Changes to a minibinder against a Copia-like domain protein

The target is Retrotransposon Copia-like N-terminal domain-containing protein, from Mesangiospermae.

Target sequence: MSSSSSAVELSPSLDPVSPYYLHHSDHHGSVTVSSELTSSNYVLWSRSFLLALSIRNKTCFMDGTIKEPAMDDALHGAWMRCNNLIVAWLLRSISPPIASIVFYISSASQIWDTLKKRFSQSDDSRICNLQLSLSTITQGTRIVDAYCIELTGIWEDVENVTRTVSRFFLKRNKKTVFKFINGLNESFSTLKSQVMVMKPFPNLDEVYNLA

Starting sequence of the 94-residue minibinder: SEEVYRFGPFEVRIYEEDGKLVVRIRNLKTGEETVVRASPDAEVMIRHLEVAKIEGPPEDEEEELARNGLPLIVIVKDGDDVQMFIYVFRADDN

Structure prediction before any mutation:
């Protein structure tokens, strides 16, 4: 059994831009999340964990981009090291009762999928409630600041859920300006008209500053 | 009866004493130990995450441990009371 072994074919574990590279700071305890996974916080936990992986260039071990190589592949050892570090990071980031459920799963991506399947069901209900809230929110009797704060909070929660379900490298520059201005009271009718004709079309911060 | 496991410099002993399950995790190099006492029905779960050696020279022993250290993970589950301990050591430690 042979593998590629030319002079420019250094092990990816030695190439700093490779996802297989382990920096000095990448050890079993280097990943921390603000709150360990419980039955009630999957969306926030998963966002925090994926961010920590992204900083360390390790997300491709979780999203299906890198799979376990064949046993005779030159990369199998490097893959095992990265996988096992991510397993250690996962187990440290989840509450001990949950860790005991997934403890013997050898693959980090399989642990991830198991946690997603088991705990994201509350997220489905939350997604439905957030989508309903987004579709029905208006300024009503509130001052603009209160409306903006609530809308922004709902939108951020929707983006967090979307990022968790989708690959987090997807573009997230969506303008919510139409939703914001369509929800404003008629006392802001001049602002609504102004925004609709602006070139270039403004972002949400620019619209908020005009109100 | 007593169960004894060895992972590099760590020795994990599991036995009953005075109606309790005792889990004793000792680092034989440093003499440091952790002792957990639980009900006799408690579950002890042990996982040692083996990895292939990362190629290339580290600059010092701290970098060597960071790059090639192997975690040992011990869970003691006593009903709803679950404790988890994580240790790291070099593959060639005794």
């Amino acid at each position: 059994m042979s593998s590629s072994s030319s002079a420019v074919e250094l092990s990816p574990s030695l190439d700093p831009v490779s996802p297989y590279y382990l920096h000095h700071s990448d050890h079993h305890g280097s990943v921390t999340v603000s709150s360990e996974l419980t039955s009630s916080n999957y969306v926030l936990w998963s966002r925090s964990f994926l961010l920590a992986l992204s900083i360390r260039n390790k997300t491709c071990f979780m999203d299906g981009t890198i799979k376990e190589p064949a046993m005779d592949d030159a990369l199998h050892g490097a893959w095992m090291r990265c996988n096992n570090l991510i397993v250690a990071w996962l187990l440290r980031s989840i509450s001990p009762p949950i860790a005991s459920i997934v403890f013997y799963i050898s693959s980090a991506s399989q642990i991830w999928d198991t946690l997603k399947k088991r705990f994201s069901q509350s997220d489905d209900s939350r997604i439905c409630n957030l989508q309903l809230s987004l579709s029905t929110i208006t300024q009503g009797t509130r001052i603009v600041d209160a409306y903006c704060i609530e809308l922004t909070g709902i939108w951020e929660d929707v983006e967090n859920v979307t990022r968790t379900v989708s690959r987090f490298f997807l573009k997230r520059n969506k303008k919510t300006v139409f939703k914001f201005i369509n929800g404003l009271n008629e006392s802001f009718s001049t602002l609504k008209s102004q925004v609709m004709v602006m070139k270039p079309f403004p972002n949400l911060d620019e619209v908020y500053n005009l109100a | 009866s007593e169960e004894v496991y060895r992972f590099g410099p760590f020795e994990v002993r599991i036995y009953e004493e005075d109606g309790k399950l005792v889990v004793r995790i000792r680092n034989l190099k440093t003499g440091e130990e952790t002792v957990v006492r639980a009900s006799p029905d408690a579950e002890v779960m042990i996982r040692h995450l083996e990895v292939a050696k990362i190629e290339g020279p580290p600059e010092d022993e701290e970098e060597e441990l960071a790059r090639n250290g192997l975690p040992l993970i011990v869970i003691v589950k006593d009903g709803d009371d679950v404790q988890m301990f994580i240790y790291v050591f070099r593959a060639d430690d005794n």

All structures and outcomes described here are computed predictions rather than measurements, and real binding may differ.

Candidate 1. With Glu62Leu in place, the binder is predicted to do about as well as the starting design. The change replaces a carboxylate in the binder's helix with a hydrophobic side chain. The starting design cannot be placed on the target with any confidence, and Leu62 finds no lasting partner there, so the leucine appears to offer no foothold. The starting design remains the best design so far.

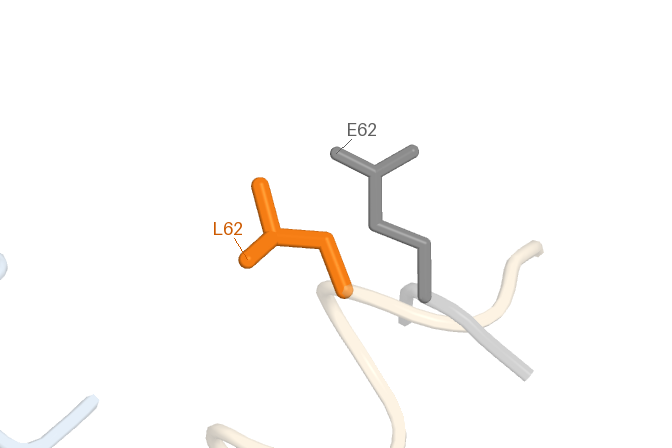
Glu62Leu is shown with the old binder laid onto the new pose, the old side chain gray and the new one orange, while target residues, blue in close-ups, are here too distant to be drawn. In every panel, a dashed line is a polar contact in that particular model; a bond that most other predictions lack is treated as absent in the text.

Candidate 2. Met45Phe has essentially no effect on predicted binding. It puts a rigid aromatic ring in place of a flexible thioether on the binder's fifth strand. Neither version settles into a reliable position on the target, so the comparison says little about which side chain this site prefers. Met45 stays.

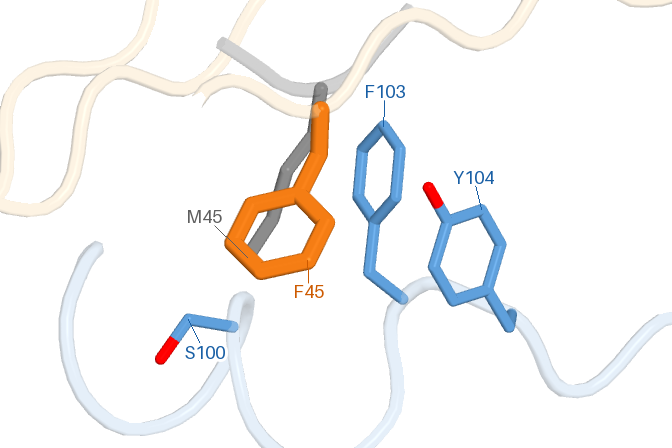
The binder's Met45Phe change is shown with target residues Ser100, Phe103 and Tyr104.

Candidate 3. Against this target, the Ala52Glu variant is modelled as a better binder than the best design so far. Position 52 lies in a binder loop. With alanine the docking is undefined, whereas the glutamate just grazes the target's Arg81. A longer, negatively charged side chain could help draw the loop toward that arginine, although so faint a contact is thin evidence for the cause. Glu52 is carried forward.

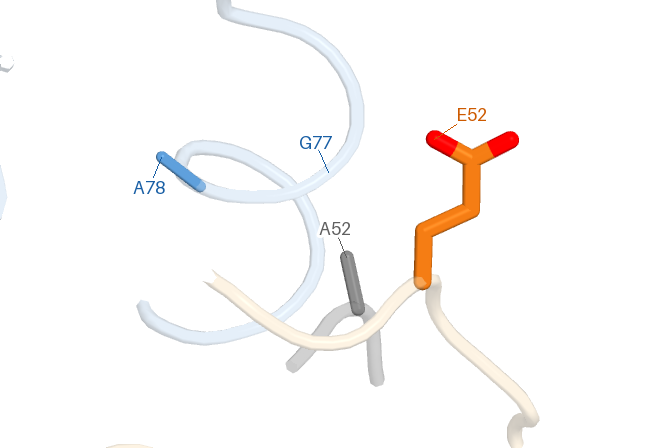
The binder's Ala52Glu change is shown with target residues Gly77 and Ala78.

Candidate 4. For the variant combining Tyr5Phe, Glu62Phe and Ile75Leu, predicted binding to the target improves greatly. Position 5, on the binder's first strand, makes no consistent target contact with either ring. In the binder's helix, Glu62 has no stable partner, but Phe62 rests against the target's Leu22. On the sixth strand, Leu75 covers the same target residues as the isoleucine it replaces: Ala99, Ser100 and Phe103. The binder also shifts, and its Met45 loses contact with the target's Ser100. The new hydrophobic contact at position 62 is a tempting explanation, but the changes arrive together and none can be credited alone. All three are carried forward.

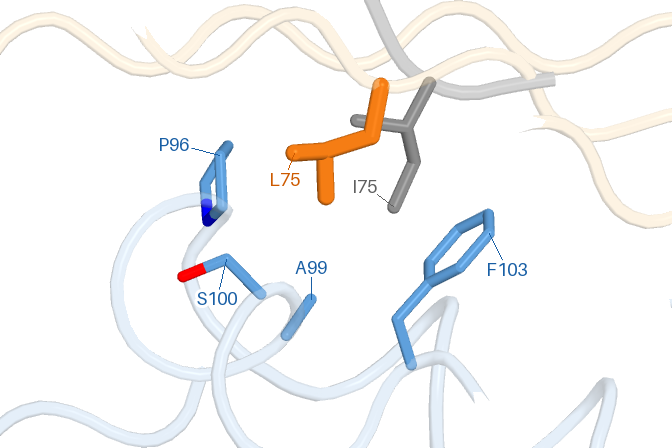
The binder's Ile75Leu change is shown with target residues Pro96, Ala99, Ser100 and Phe103.

Candidate 5. As long as Glu63Lys is included, the binder is expected to underperform the best design so far. This reverses a charge in the binder's helix, next to Phe62. The binder moves on the target, yet neither the glutamate nor the lysine holds a persistent contact, so direct interactions do not explain the loss. Glu63 is retained.

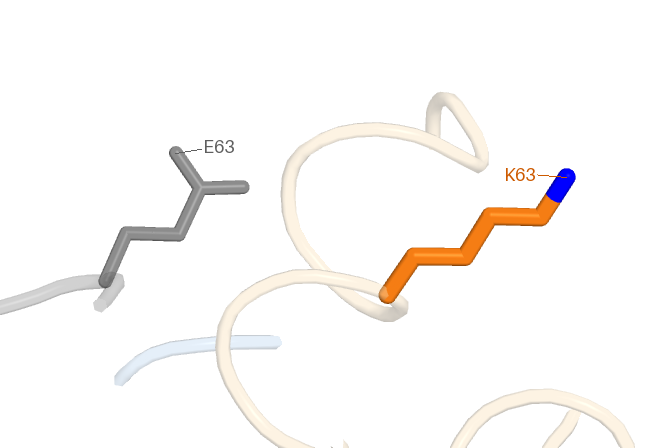
Glu63Lys is shown with the old binder superposed on the new pose and no target residue near enough to draw.

Candidate 6. With Ile73Met in place, the binder is predicted to fall short of the best design so far. Ile73, on the binder's sixth strand, sits against a hydrophobic patch formed by the target's Leu91 and Phe103. Methionine keeps those neighbours and also reaches the target's Ala88, so touching more of the target is not enough. The stiffer, beta-branched isoleucine may fit more snugly and give up less freedom on binding. Ile73 stays.

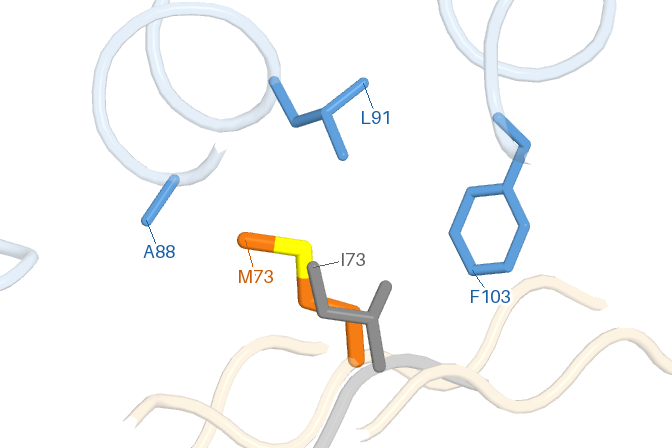
The binder's Ile73Met change is shown with target residues Ala88, Leu91 and Phe103.

Candidate 7. Arg47Ala sharply weakens predicted binding. From the binder's fifth strand, Arg47 hydrogen-bonds to the backbone of the target's Phe103 and Ile105, and also lies against Phe103. A methyl group has neither that reach nor any hydrogen-bond donor, and the alanine variant can no longer be docked with confidence. This suggests that the arginine is an anchor, and it is kept.

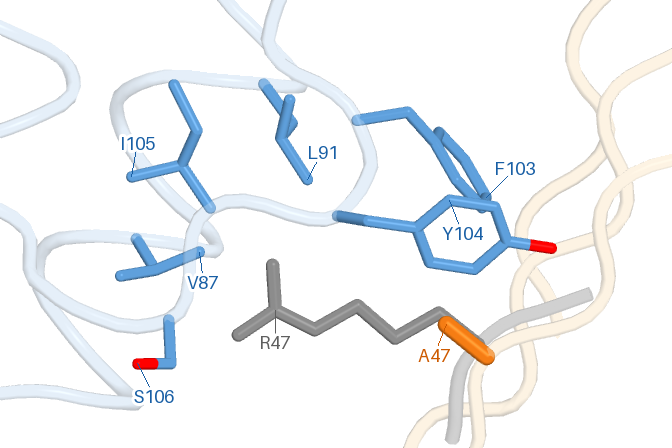
The Arg47Ala variant is laid onto the earlier design's pose, with target residues Val87, Leu91, Phe103, Tyr104, Ile105 and Ser106.

Candidate 8. The variant carrying Gly69Thr, Leu70Ser and Val82Leu is modelled as a far worse binder than the best design so far. Beforehand, the binder's Gly69, in a loop, and Leu70, on the sixth strand, have no regular contact with the target, while Val82 on the seventh strand meets the target's Pro96 and Pro97. Afterwards there is no dependable binding mode. Losing a flexible glycine or a hydrophobic leucine could disturb the binder's own fold, and a larger residue at position 82 could crowd the prolines, but these possibilities cannot be separated. None of the changes is kept.

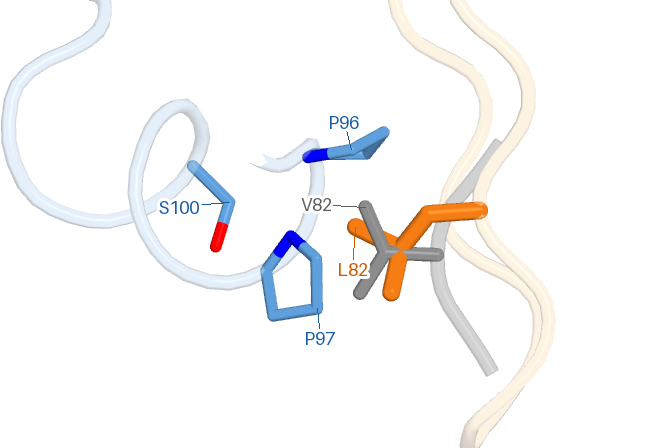
The binder's Val82Leu change is shown with target residues Pro96, Pro97 and Ser100.

Candidate 9. For the Ile73Thr variant, computed binding to the target deteriorates severely. Threonine keeps the beta branch of isoleucine, but it is smaller and would present a hydroxyl to the target's Leu91 and Phe103. The variant loses its well-defined placement altogether. Taken with the methionine result, this implies that the site needs both nonpolar character and a particular shape, since neither alone replaces isoleucine. Ile73 again stays.

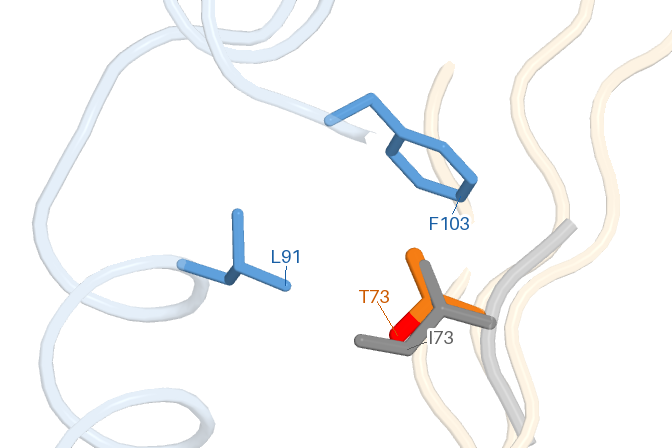
The binder's Ile73Thr change is shown with target residues Leu91 and Phe103.

Candidate 10. As long as Met84Arg is included, the binder is expected to outbind the best design so far. Met84, on the binder's seventh strand, leans on the target's Pro96 and Ala99. Arginine keeps the Pro96 contact, forms a salt bridge with the target's Glu36 and hydrogen-bonds to the target backbone at Leu91 and Ile94. The pose adjusts, and the binder's Met45 regains the target's Ser100. Arginine probably suits this site because its aliphatic stem can pack much as methionine does, while its charged tip reaches polar groups beyond. Arg84 is carried forward.

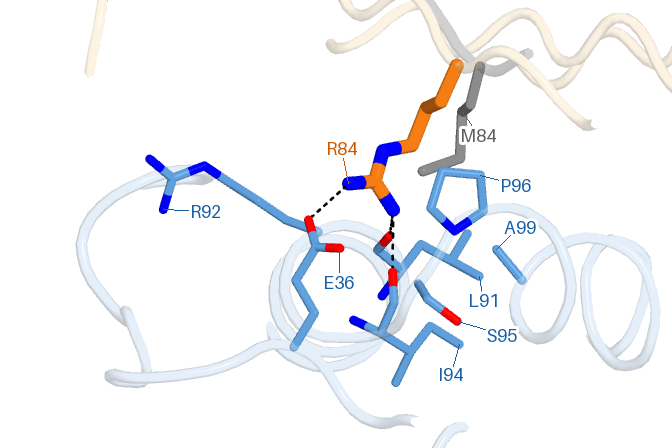
The binder's Met84Arg change is shown with target residues Glu36, Leu91, Arg92, Ile94, Ser95, Pro96 and Ala99.

Candidate 11. With Val82Thr in place, the binder is predicted to underperform the best design so far. Threonine has nearly the shape of valine and sits against the same target residues, Pro96 and Pro97. The binder repositions, and its Phe62 picks up the target's Leu22, a contact the best design so far no longer makes. Despite that gain, a hydroxyl is plausibly a poorer partner than a methyl for the nonpolar proline rings. Val82 is retained.

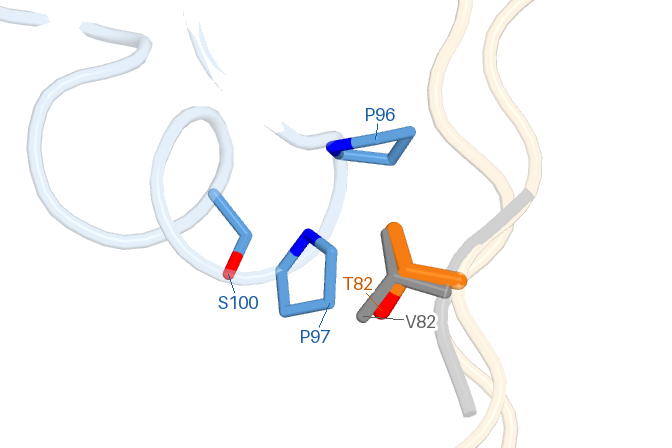
The binder's Val82Thr change is shown with target residues Pro96, Pro97 and Ser100.

Candidate 12. Met45Tyr greatly weakens modelled binding. The binder's Met45 by now nestles against the target's Ser100, Phe103 and Tyr104, and with tyrosine no convincing complex emerges. A flexible chain may adapt to that surface where a bulky ring cannot. The neutral result for phenylalanine does not contradict this, because it comes from a design with no settled interface to lose. Met45 stays.

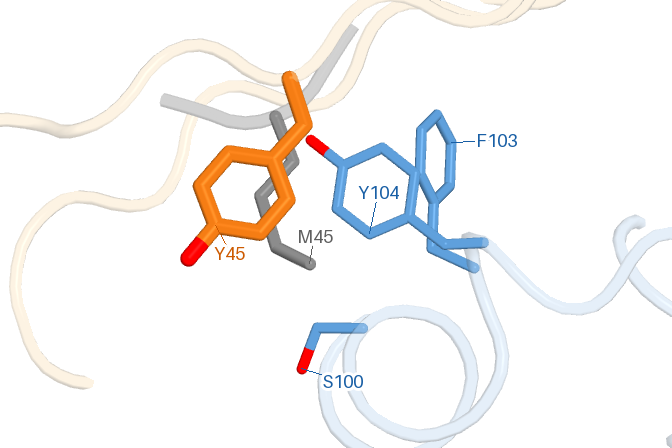
The binder's Met45Tyr change is shown with target residues Ser100, Phe103 and Tyr104.

Candidate 13. Against this target, the Arg47Met variant is predicted to be a much worse binder than the best design so far. Methionine is long enough that it might still lie against the target's Phe103, but its side chain cannot donate hydrogen bonds to the backbone there or at the target's Ile105. As with alanine, the docking becomes uncertain. The two results together point to the guanidinium group as the important feature, and Arg47 is kept.

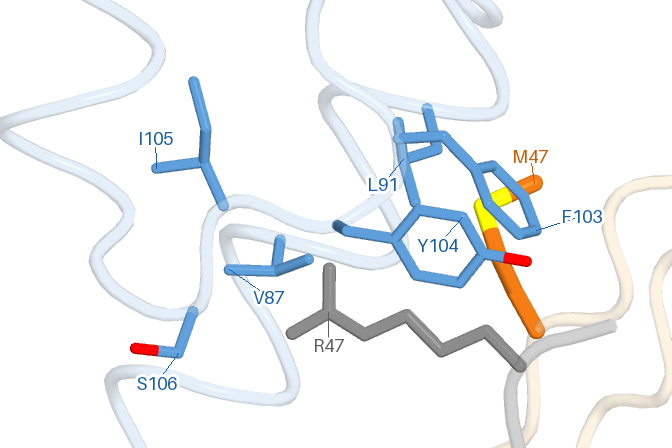
The Arg47Met variant is laid onto the earlier design's pose, with target residues Val87, Leu91, Phe103, Tyr104, Ile105 and Ser106.

Candidate 14. For the Pro71Lys variant, predicted binding deteriorates sharply. Pro71, on the binder's sixth strand, contacts the target's His28. Lysine keeps that contact and extends to the target's Ala88 as the binder shifts. These contacts do not account for so large a loss, though confining a long, charged side chain beside an alanine may be costly. The change is dropped.

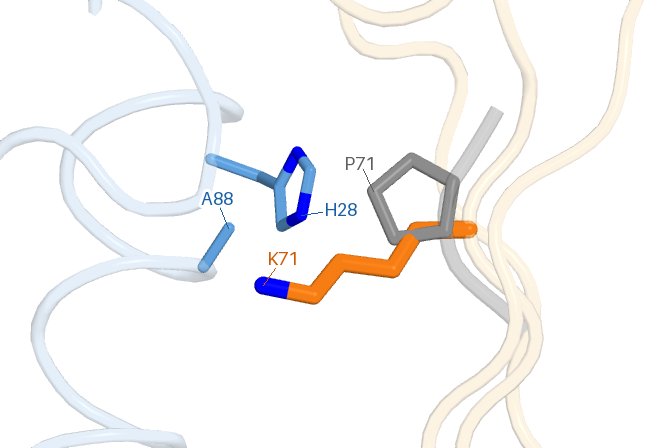
The binder's Pro71Lys change is shown with target residues His28 and Ala88.

Candidate 15. As long as Pro71Val is included, the binder is expected to outperform the best design so far. Valine gives up the proline's contact with the target's His28 and only brushes the target's Ala88, but the binder settles differently. Its Arg47 now also lies against the target's Tyr104, and its Glu50 meets the target's Arg81 and forms a salt bridge with it. Meanwhile the binder's Leu49 leaves the target's Val87, and the binder's Val88 leaves the target's His28. The benefit therefore looks indirect: a small nonpolar residue may allow a seating that neither proline nor lysine does. Val71 is carried forward.

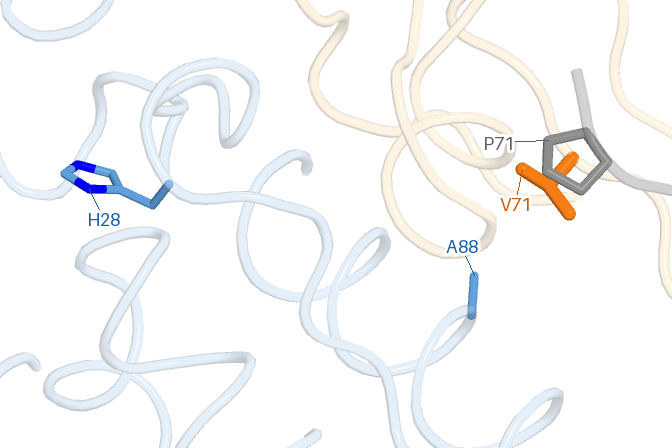
The binder's Pro71Val change is shown with target residues His28 and Ala88.

Candidate 16. With Ala66Ile in place, the binder is predicted to do worse than the best design so far. Ala66, in the binder's helix, fits against the target's Leu85, whereas isoleucine keeps no stable contact. Elsewhere, the backbone hydrogen bond from the binder's Ile46 to the target's Tyr104 disappears, as does the salt bridge from the binder's Glu50 to the target's Arg81. The binder's Glu52 switches its salt bridge from the target's Lys58 to that arginine. Isoleucine is likely too bulky for this close approach, with effects that spread across the interface. Ala66 stays.

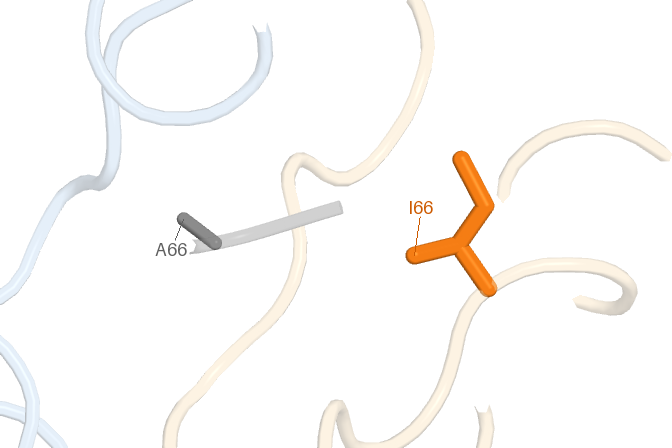
Ala66Ile is shown with the old binder superposed on the new pose and no target residue near enough to draw.

Candidate 17. Asp60Ser leaves predicted binding about the same. From a binder loop, Asp60 hydrogen-bonds to the target's Ser30, touches its Thr32 and forms a salt bridge with its Arg56. Serine only skims Ser30 and Arg56, and the binder's Glu52 loses contact with the target's Leu85. Why these losses cost so little is unclear, although polar contacts often gain little over contact with water. Asp60 is retained.

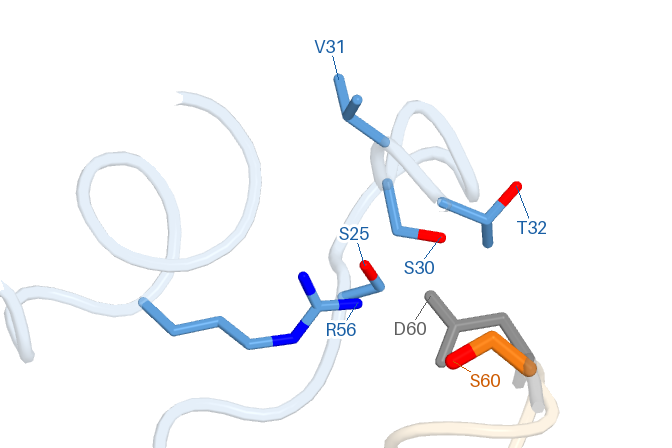
The binder's Asp60Ser change is shown with target residues Ser25, Ser30, Val31, Thr32 and Arg56.

The best design overall is candidate 15, which carries Tyr5Phe, Ala52Glu, Glu62Phe, Pro71Val, Ile75Leu and Met84Arg. It is predicted to bind far better than the starting design, and its interface is modelled with confidence.

Final sequence: SEEVFRFGPFEVRIYEEDGKLVVRIRNLKTGEETVVRASPDAEVMIRHLEVEKIEGPPEDEFEELARNGLVLIVLVKDGDDVQRFIYVFRADDN

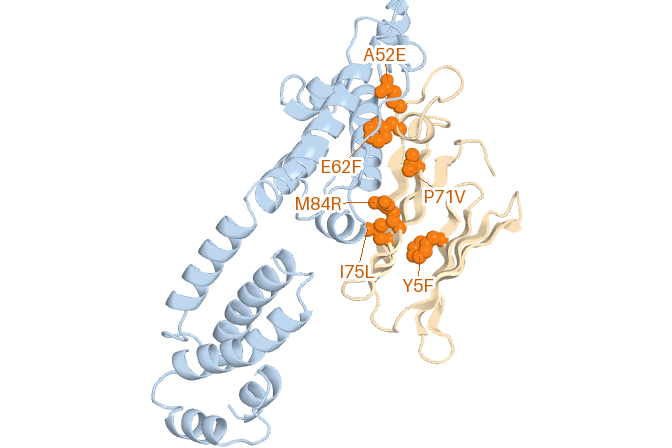
The whole final complex is shown with the target pale blue, the binder pale orange and the side chains that differ from the start as orange spheres.

The predictions favor a binder that covers the target's surface from Leu91 to Tyr104 with closely fitted nonpolar side chains and secures it with arginines. The binder's Arg47 hydrogen-bonds to the target backbone at Phe103 and Ile105, and its Arg84 does so at Leu91, Arg92 and Ile94 while pairing with the target's Glu36. Alongside them, the binder does best with isoleucine at 73, valine at 82 and flexible methionine at 45, and Leu75 completes the patch.

Elsewhere, the favored design sets its aromatic Phe62 among the target's Val33, Phe49, Ala52, Arg56 and Trp89, though that change is never tested alone. The binder's acidic Glu50 and Glu52 pair with the target's Arg81 and Lys58, respectively. Small nonpolar residues are preferred at binder positions 66 (alanine) and 71 (valine), while position 60 tolerates serine in place of aspartate.

On the binder, the predictions argue against replacing Arg47 with a nonpolar residue, putting a hydroxyl at 73 or 82, using methionine at 73, adding bulk at 45 or 66 once the interface has formed, and placing lysine at 63 or 71.